Student: The target is the flagellar secretion chaperone FliS from Borreliaceae: MIAKENIYKQTQINTSNPLSILIMLYDKAIQDLKVAKELIQDGNWQNGIKANEKIFHAQEIITELMSTLNFEQGGNISTNLLSIYSFLNKELENVLLKKEIHKIDNVIKQLQILNLAWKKLGKKENNITHNKLGINIVS

The starting binder, a nanobody numbered sequentially along its chain, is: EVQLVESGGGLVQPGGSLTLSCAASGFTFSERSMAWYRQAPGKKRELVAFILSSSYGLYMDSVKGRFTISRDNAKNSVYLQMNSLRAEDTAVYYCAARPPNSDDLSWGQGTLVTVSS

Structure prediction before any mutation:
């Protein structure tokens, strides 16, 4: 409850990216990592190269998320998000450098948890109250 | 001062192609992500595509497979290649950037794309 409400209130404060860009970034990072897993499971060394490209793209996306945090407005939430993003990028680096492939699953899971929280906050805004637009819409 | 100048809009038939360009100045272009937005008549401005400083492009579902975002850091320019255009792609297209030291997006003047037979 509190973490969910804080993330929602801080979406406009903790990041300079609109919520739609945040969701796009999360969805793409998750997709790239899922594709990387499939490529690694096939065992082909050329697919291993393609998997590393997908993992690197996911790291670039997470770095974009870090670069847009607003620490002046976000306080502890922005600091916590920075720590999570830094940890996830380090985990992916360990996949690339140390072949710790099982860590991909944890990174996907953590991104999915955050992505779901952002999507629920977006649905609350789409469930428009009378005070906002005077229309009740369920999405 | 941040300046974004779009060009390349015009009238095109359904199924046609068009390339939009955006020239940027007033910030370190190579370090910033860039976006294309569009606004159809009577509608809210919506995100179309987003490109990381590394040139990795991301797309909204409505344009995936038809549009390609790219950048040339040497020319401080971002591009939107639009293929298989449809009537619903008719809109004013805007280039956007978040400049350093600002949380607000900077916008260009826009370039009109009309898809009509």
């Amino acid at each position: 409850m509190i973490a969910k409400e804080n993330i929602y209130k801080q979406t406009q404060i903790n990041t300079s990216n609109p919520l739609s860009i945040l969701i796009m970034l999360y969805d793409k990072a998750i997709q790239d990592l899922k594709v990387a897993k499939e490529l690694i499971q096939d065992g082909n060394w050329q697919n291993g190269i393609k998997a590393n490209e997908k993992i690197f793209h996911a790291q670039e996306i997470i770095t974009e998320l870090m670069s847009t945090l607003n620490f002046e407005q976000g306080g502890n939430i922005s600091t916590n998000l920075l720590s999570i993003y830094s940890f996830l990028n380090k985990e992916l680096e360990n996949v690339l450098l140390k072949k710790e492939i099982h860590k991909i699953d944890n990174v996907i899971k953590q991104l999915q948890i955050l992505n779901l929280a952002w999507k629920k906050l977006g649905k609350k805004e789409n469930n428009i109250t009378h005070n906002k637009l005077g229309i009740n819409i369920v999405s | 001062e941040v300046q974004l100048v779009e060009s390349g809009g015009g009238l095109v038939q359904p199924g046609g192609s068009l390339t939009l360009s955006c020239a940027a100045s007033g910030f370190t272009f190579s370090e910033r992500s860039m976006a294309w937005y569009r606004q159809a008549p009577g509608k809210k401005r919506e995100l179309v595509a987003f490109i990381l400083s590394s040139s990795y492009g991301l797309y909204m579902d409505s344009v995936k497979g038809r549009f390609t975002i790219s950048r040339d850091n040497a020319k401080n320019s971002v591009y939107l290649q639009m293929n298989s255009l449809r009537a619903e792609d008719t809109a004013v297209y805007y280039c956007a950037a978040r400049p350093p030291n600002s949380d607000d997006l900077s916008w260009g003047q826009g370039t009109l794309v009309t898809v009509s037979s």

Where does it sit?

Tutor: On a helical face of FliS. All structures and binding outcomes here are computed, not measured. The binder's L47, F50, L58 and M60 cover a hydrophobic patch formed by target I21, M24 and L25, while its L52 rests against target E60, I61 and E64. Binder S33, S54 and Y56 hydrogen-bond to target E64, E60 and D32, respectively.

Student: Is predicted binding better after F50I+Y56H, or not?

Tutor: Not. It's far worse than the start, with no reliable placement on FliS. Binder F50 normally meets target I21, L25 and E64, and Y56 lies against target K28, H57 and I61 while bonding to D32. The smaller replacements may leave gaps and lose that bond, but their effects can't be separated.

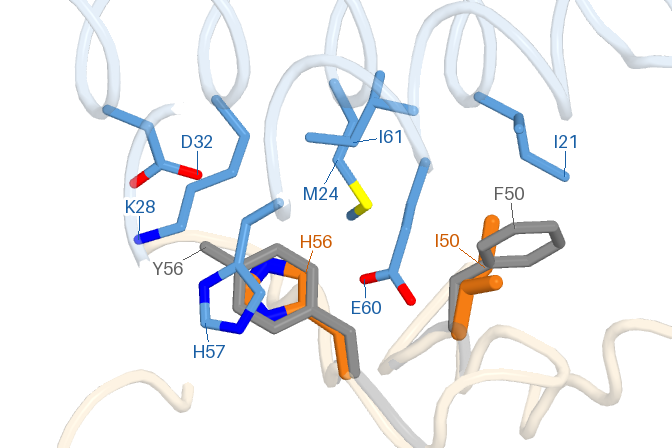
F50I+Y56H laid onto the earlier pose near target I21, D32 and H57, with old side chains gray, new ones orange and target residues blue. In every panel, a dashed line is a polar contact in that particular model; the discussion ignores those that don't recur across predictions.

Student: What is the expected effect of Y56Q+L58I on binding?

Tutor: It is expected to diminish binding greatly, and the pose becomes uncertain. Glutamine removes the aromatic ring beside target H57 and I61. Isoleucine branches closer to the backbone than leucine, so it may fit poorly where binder L58 meets target M24, L25 and K28. Either change could be responsible.

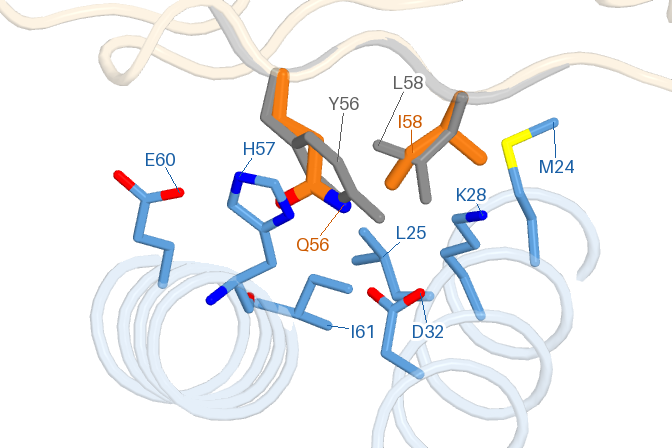
Y56Q+L58I laid onto the earlier pose, near target M24, L25, K28 and D32.

Student: Does the Y59W variant lose affinity for the target?

Tutor: No, predicted affinity is about preserved. The pose shifts, but either ring only grazes target M24, so the larger one seems to find nothing more to cover. The start remains the running best.

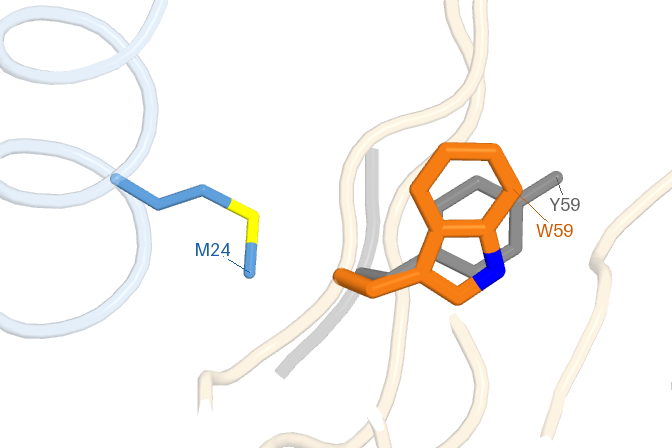
Y59W beside target M24.

Student: Is binding better after P99R+D103A, or not?

Tutor: Better, yes, by a large predicted margin, and both changes are carried forward. Binder position 99 has no consistent target contact before or after. D103 only brushes target N70, whereas A103 sits against target P18. The pose shifts, bringing binder L47 against target S20, R98 against target S67 and L105 against target I21, while L52 leaves target I61. Removing a charge near hydrophobic surface may help, as may freeing the CDR3 loop from proline, but neither change is tested alone.

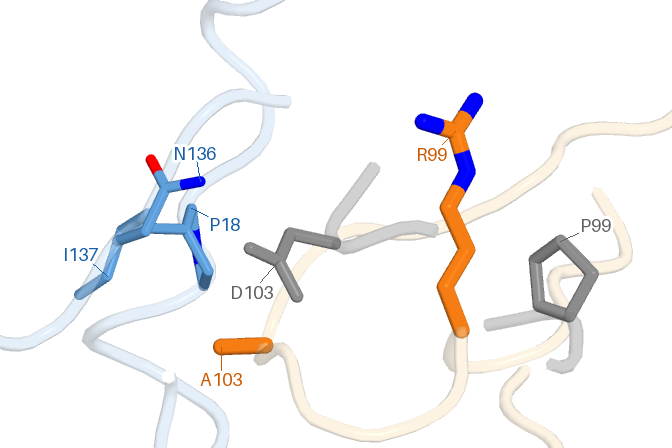
P99R+D103A near target P18, N136 and I137, with the old binder laid onto the new pose.

Student: What effect is expected from L52M?

Tutor: Essentially none, so leucine stays. Methionine keeps the contacts with target E60 and E64 and also reaches I61. In the shifted pose, binder Y37 and L105 pick up target N17, but Y56 loses target K28. The gains and the loss may offset each other.

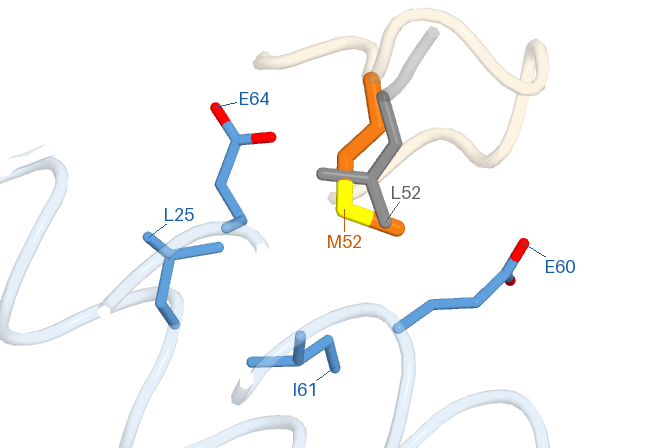
L52M among target L25, E60, I61 and E64.

Student: Does the R98S variant lose affinity?

Tutor: Yes, much of the predicted affinity is lost. Binder R98 forms a salt bridge with target E64, hydrogen-bonds to the side chain and backbone of target S67, and lies along S67 and T68. Serine is short and uncharged, and holds none of these. The pose moves, and binder L47, N101 and L105 lose contacts too, suggesting that arginine anchors CDR3.

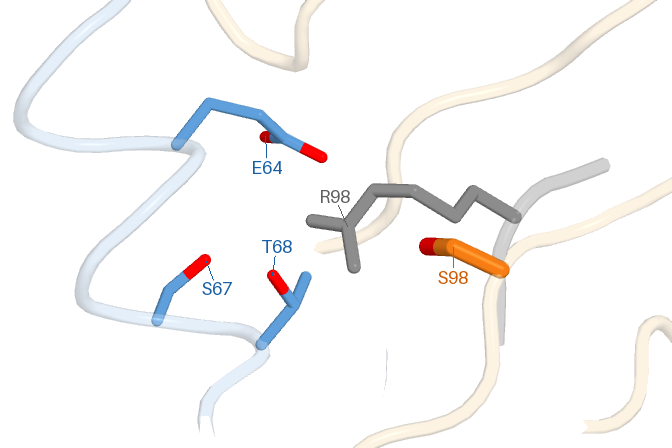
R98S facing target E64, S67 and T68.

Student: Is modelled binding better after S102T?

Tutor: Not better; about unchanged. Binder S102 skims target S67, T68 and L69, and threonine skims just S67 and T68. Its extra methyl group apparently adds little, and the change isn't kept.

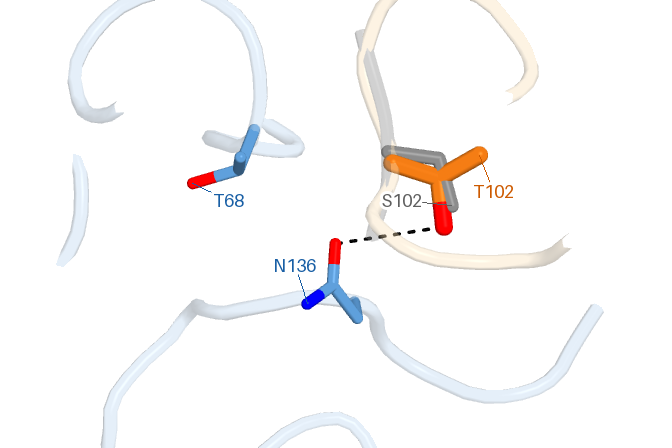
S102T near target T68 and N136.

Student: In short, what should S33N do to binding?

Tutor: It is expected to weaken binding sharply. Binder S33, in CDR1, hydrogen-bonds to target E64, and with asparagine no dependable pose emerges. Asparagine can donate hydrogen bonds too, so the trouble is probably size or geometry: a longer side chain puts its donor in a different place.

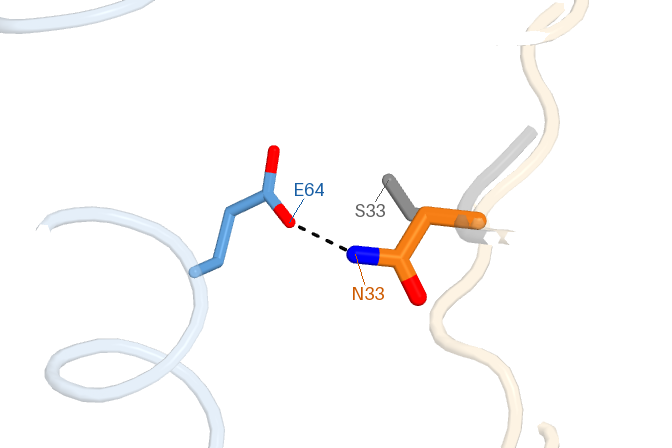
S33N beside target E64.

Student: Does S33H+N101Y cost affinity?

Tutor: Yes, the predicted loss is large, and the binder's placement is unresolved. Histidine puts a ring where serine bonds to target E64. Binder N101 bonds to target S67 backbone to backbone, which tyrosine could in principle preserve. Given S33N, position 33 is the likelier cause, though N101Y may contribute.

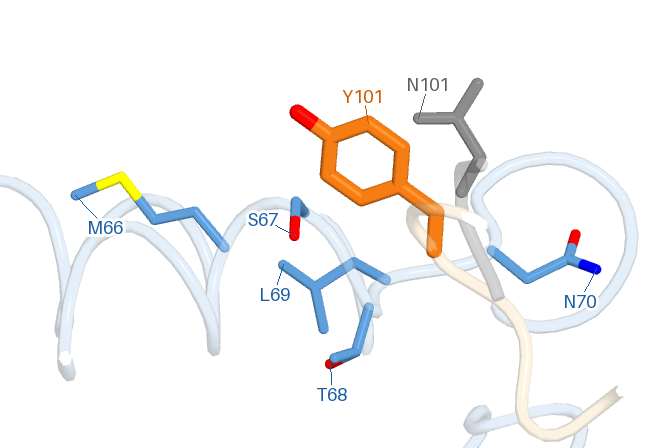
N101Y laid onto the earlier pose, along target M66 to N70.

Student: Is binding better after Y56H+N101L, or not?

Tutor: Not. It's predicted to be far worse, with no trustworthy pose. Histidine probably can't both cover target K28, H57 and I61 and reach D32 as tyrosine does. Leucine might also disturb the loop's backbone bond to target S67. Each variant replacing binder Y56 fares badly, but always alongside another change.

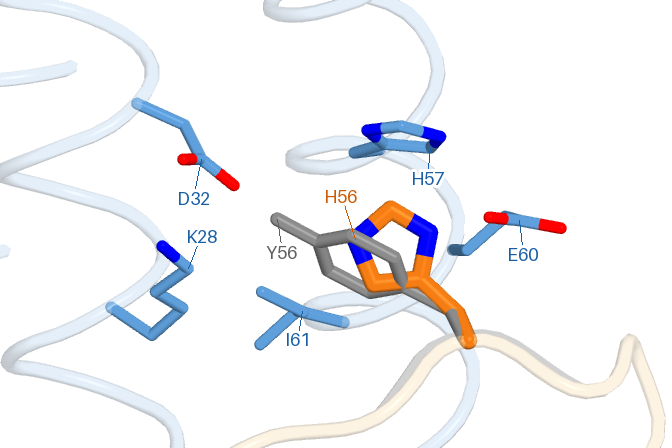
Y56H laid onto the earlier pose, among target K28, D32, H57 and I61.

Student: What is the expected effect of S54K+D104Y?

Tutor: It is expected to diminish binding severely. Binder S54 hydrogen-bonds to target E60, whereas lysine hardly meets it, despite the opposite charge. Position 104 has no stable target contact with either side chain, and binder L52 regaining target I61 doesn't compensate. The lost bond is a plausible cause, though tyrosine can't be cleared.

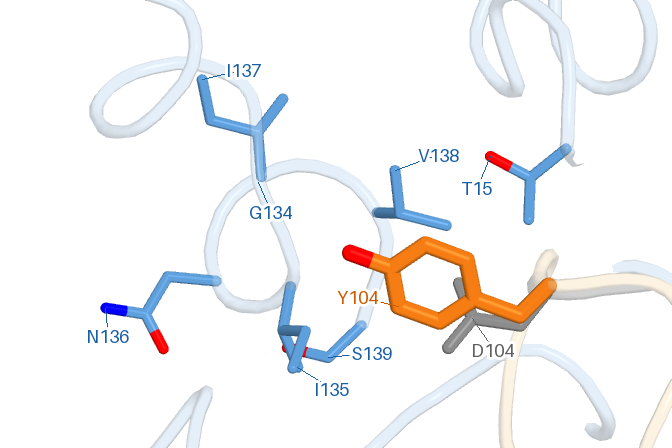
D104Y near target T15 and G134 to S139.

Student: Does the D104E variant lose affinity?

Tutor: No, computed affinity stays about level. The longer acid just reaches target P18, and binder Y37 and W107 gain contacts with target N17, including a hydrogen bond from Y37 to its backbone. These additions bring no clear benefit, so the running best keeps D104.

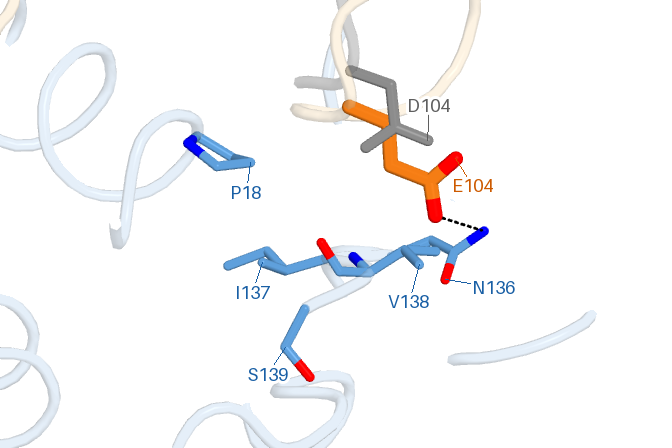
D104E near target P18 and N136 to S139.

Student: Is predicted binding better after A103L, or not?

Tutor: Better, yes, and this becomes the running best. Alanine touches target P18, while leucine extends to target L22 and T68. Binder L52 also regains target I61, and R98 lies less closely against target S67 but keeps its hydrogen bonds. The larger nonpolar side chain probably helps by burying more of the hydrophobic face.

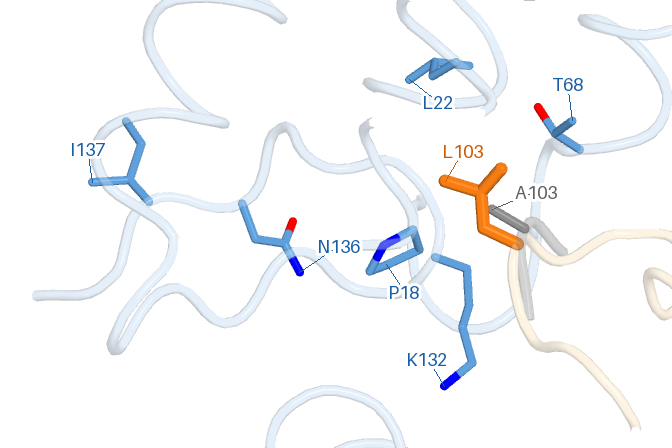
A103L among target P18, L22 and T68.

Student: What effect is expected from S33G+L58Y?

Tutor: A large drop in predicted binding. Glycine has no hydroxyl to offer target E64. Tyrosine at binder position 58 leaves target M24 and L25, lying against target K28 and I61 and bonding to D32, while binder Y56 loses its own bond to that acid. Contacts from binder L47 to target S20 and from L52 to target I61 also go. New ones, from binder F50 to target M24 and L103 to target I135, evidently don't make up the difference. Either change could do the damage.

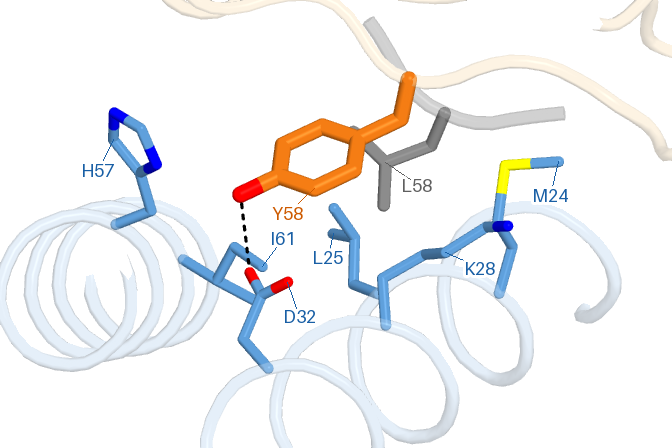
L58Y among target M24, L25, K28, D32 and I61.

Student: Does the R98Q+N101F variant lose affinity?

Tutor: Yes, heavily in the prediction, and no convincing pose remains. Glutamine is polar but can't replace the salt bridge to target E64, which fits the R98S result. Phenylalanine may also unsettle the backbone bond to target S67, but its share is unknown.

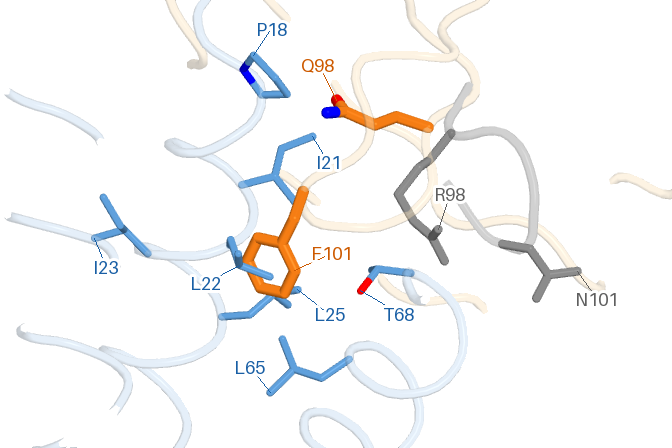
R98Q+N101F laid onto the earlier pose, with target I21, L22, L25 and T68.

Student: Is modelled binding better after S33R+L52H?

Tutor: No, it's far worse, and the pose is too uncertain to read. Arginine might look suited to target E64, but it is much bulkier than serine, and binder R98 already pairs with that acid. Histidine puts a polar ring where leucine fits against target E60, I61 and E64. Crowding at either position is plausible.

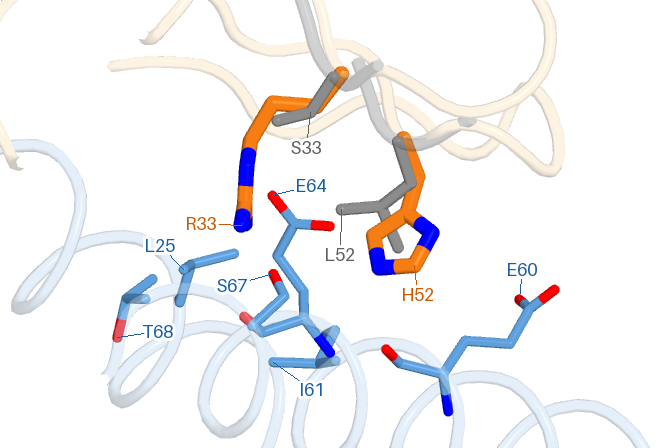
S33R+L52H laid onto the earlier pose, near target E60, I61 and E64.

Student: What is the expected effect of L103F?

Tutor: It is expected to make little difference, so leucine stays. Phenylalanine keeps target L22 and T68 and adds I21, but binder R98 loses its bond to the backbone of target S67. The site seems to accept either large hydrophobic side chain.

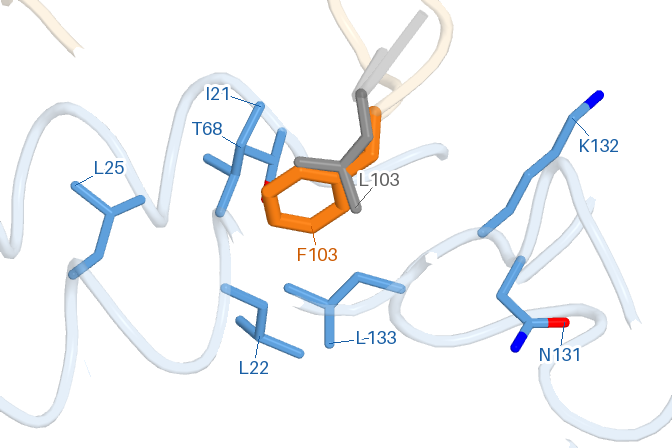
L103F among target I21, L22, L25 and T68.

Student: Which design is best overall?

Tutor: The one carrying P99R+D103L, which has a confidently modelled interface and is predicted to bind far better than the start: EVQLVESGGGLVQPGGSLTLSCAASGFTFSERSMAWYRQAPGKKRELVAFILSSSYGLYMDSVKGRFTISRDNAKNSVYLQMNSLRAEDTAVYYCAARRPNSLDLSWGQGTLVTVSS

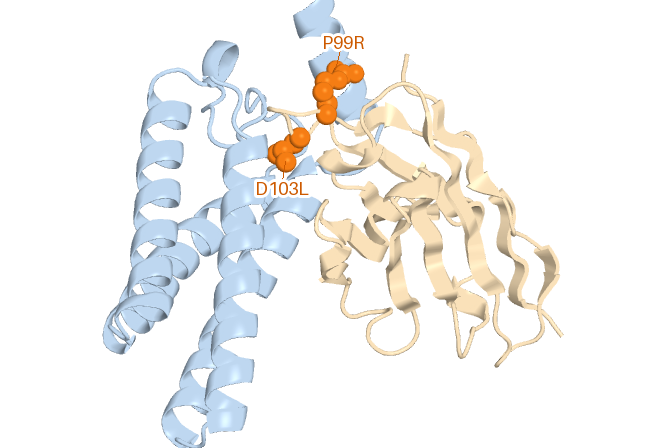
The final complex, with the target pale blue, the binder pale orange and the P99R+D103L side chains as orange spheres.

Student: So what does this target want from a binder?

Tutor: The predictions favor hydrophobic cover for target I21, L22, M24 and L25, supplied by binder L47, F50, L58, M60 and L105, plus leucine or phenylalanine at 103. Beside that patch, they favor keeping binder L52 against target I61, and Y56, whose ring lies on the helices while its hydroxyl reaches target D32.

For the target's E64 and E60, they favor small hydroxyl donors at binder 33 and 54, along with R98, which ties target E64 to S67 and T68. Single changes support S33 and R98 most directly, while the evidence for F50, S54, Y56 and L58 comes from paired changes. Binder N101 and S102 add backbone bonds to target S67 and T68.

The predictions argue against enlarging those serines at 33 and 54, removing the charge at 98 or shrinking the aromatic residues, and probably against an acid at 103. Conservative changes at the binder's peripheral positions 59, 102 and 104 are tolerated but bring no predicted gain.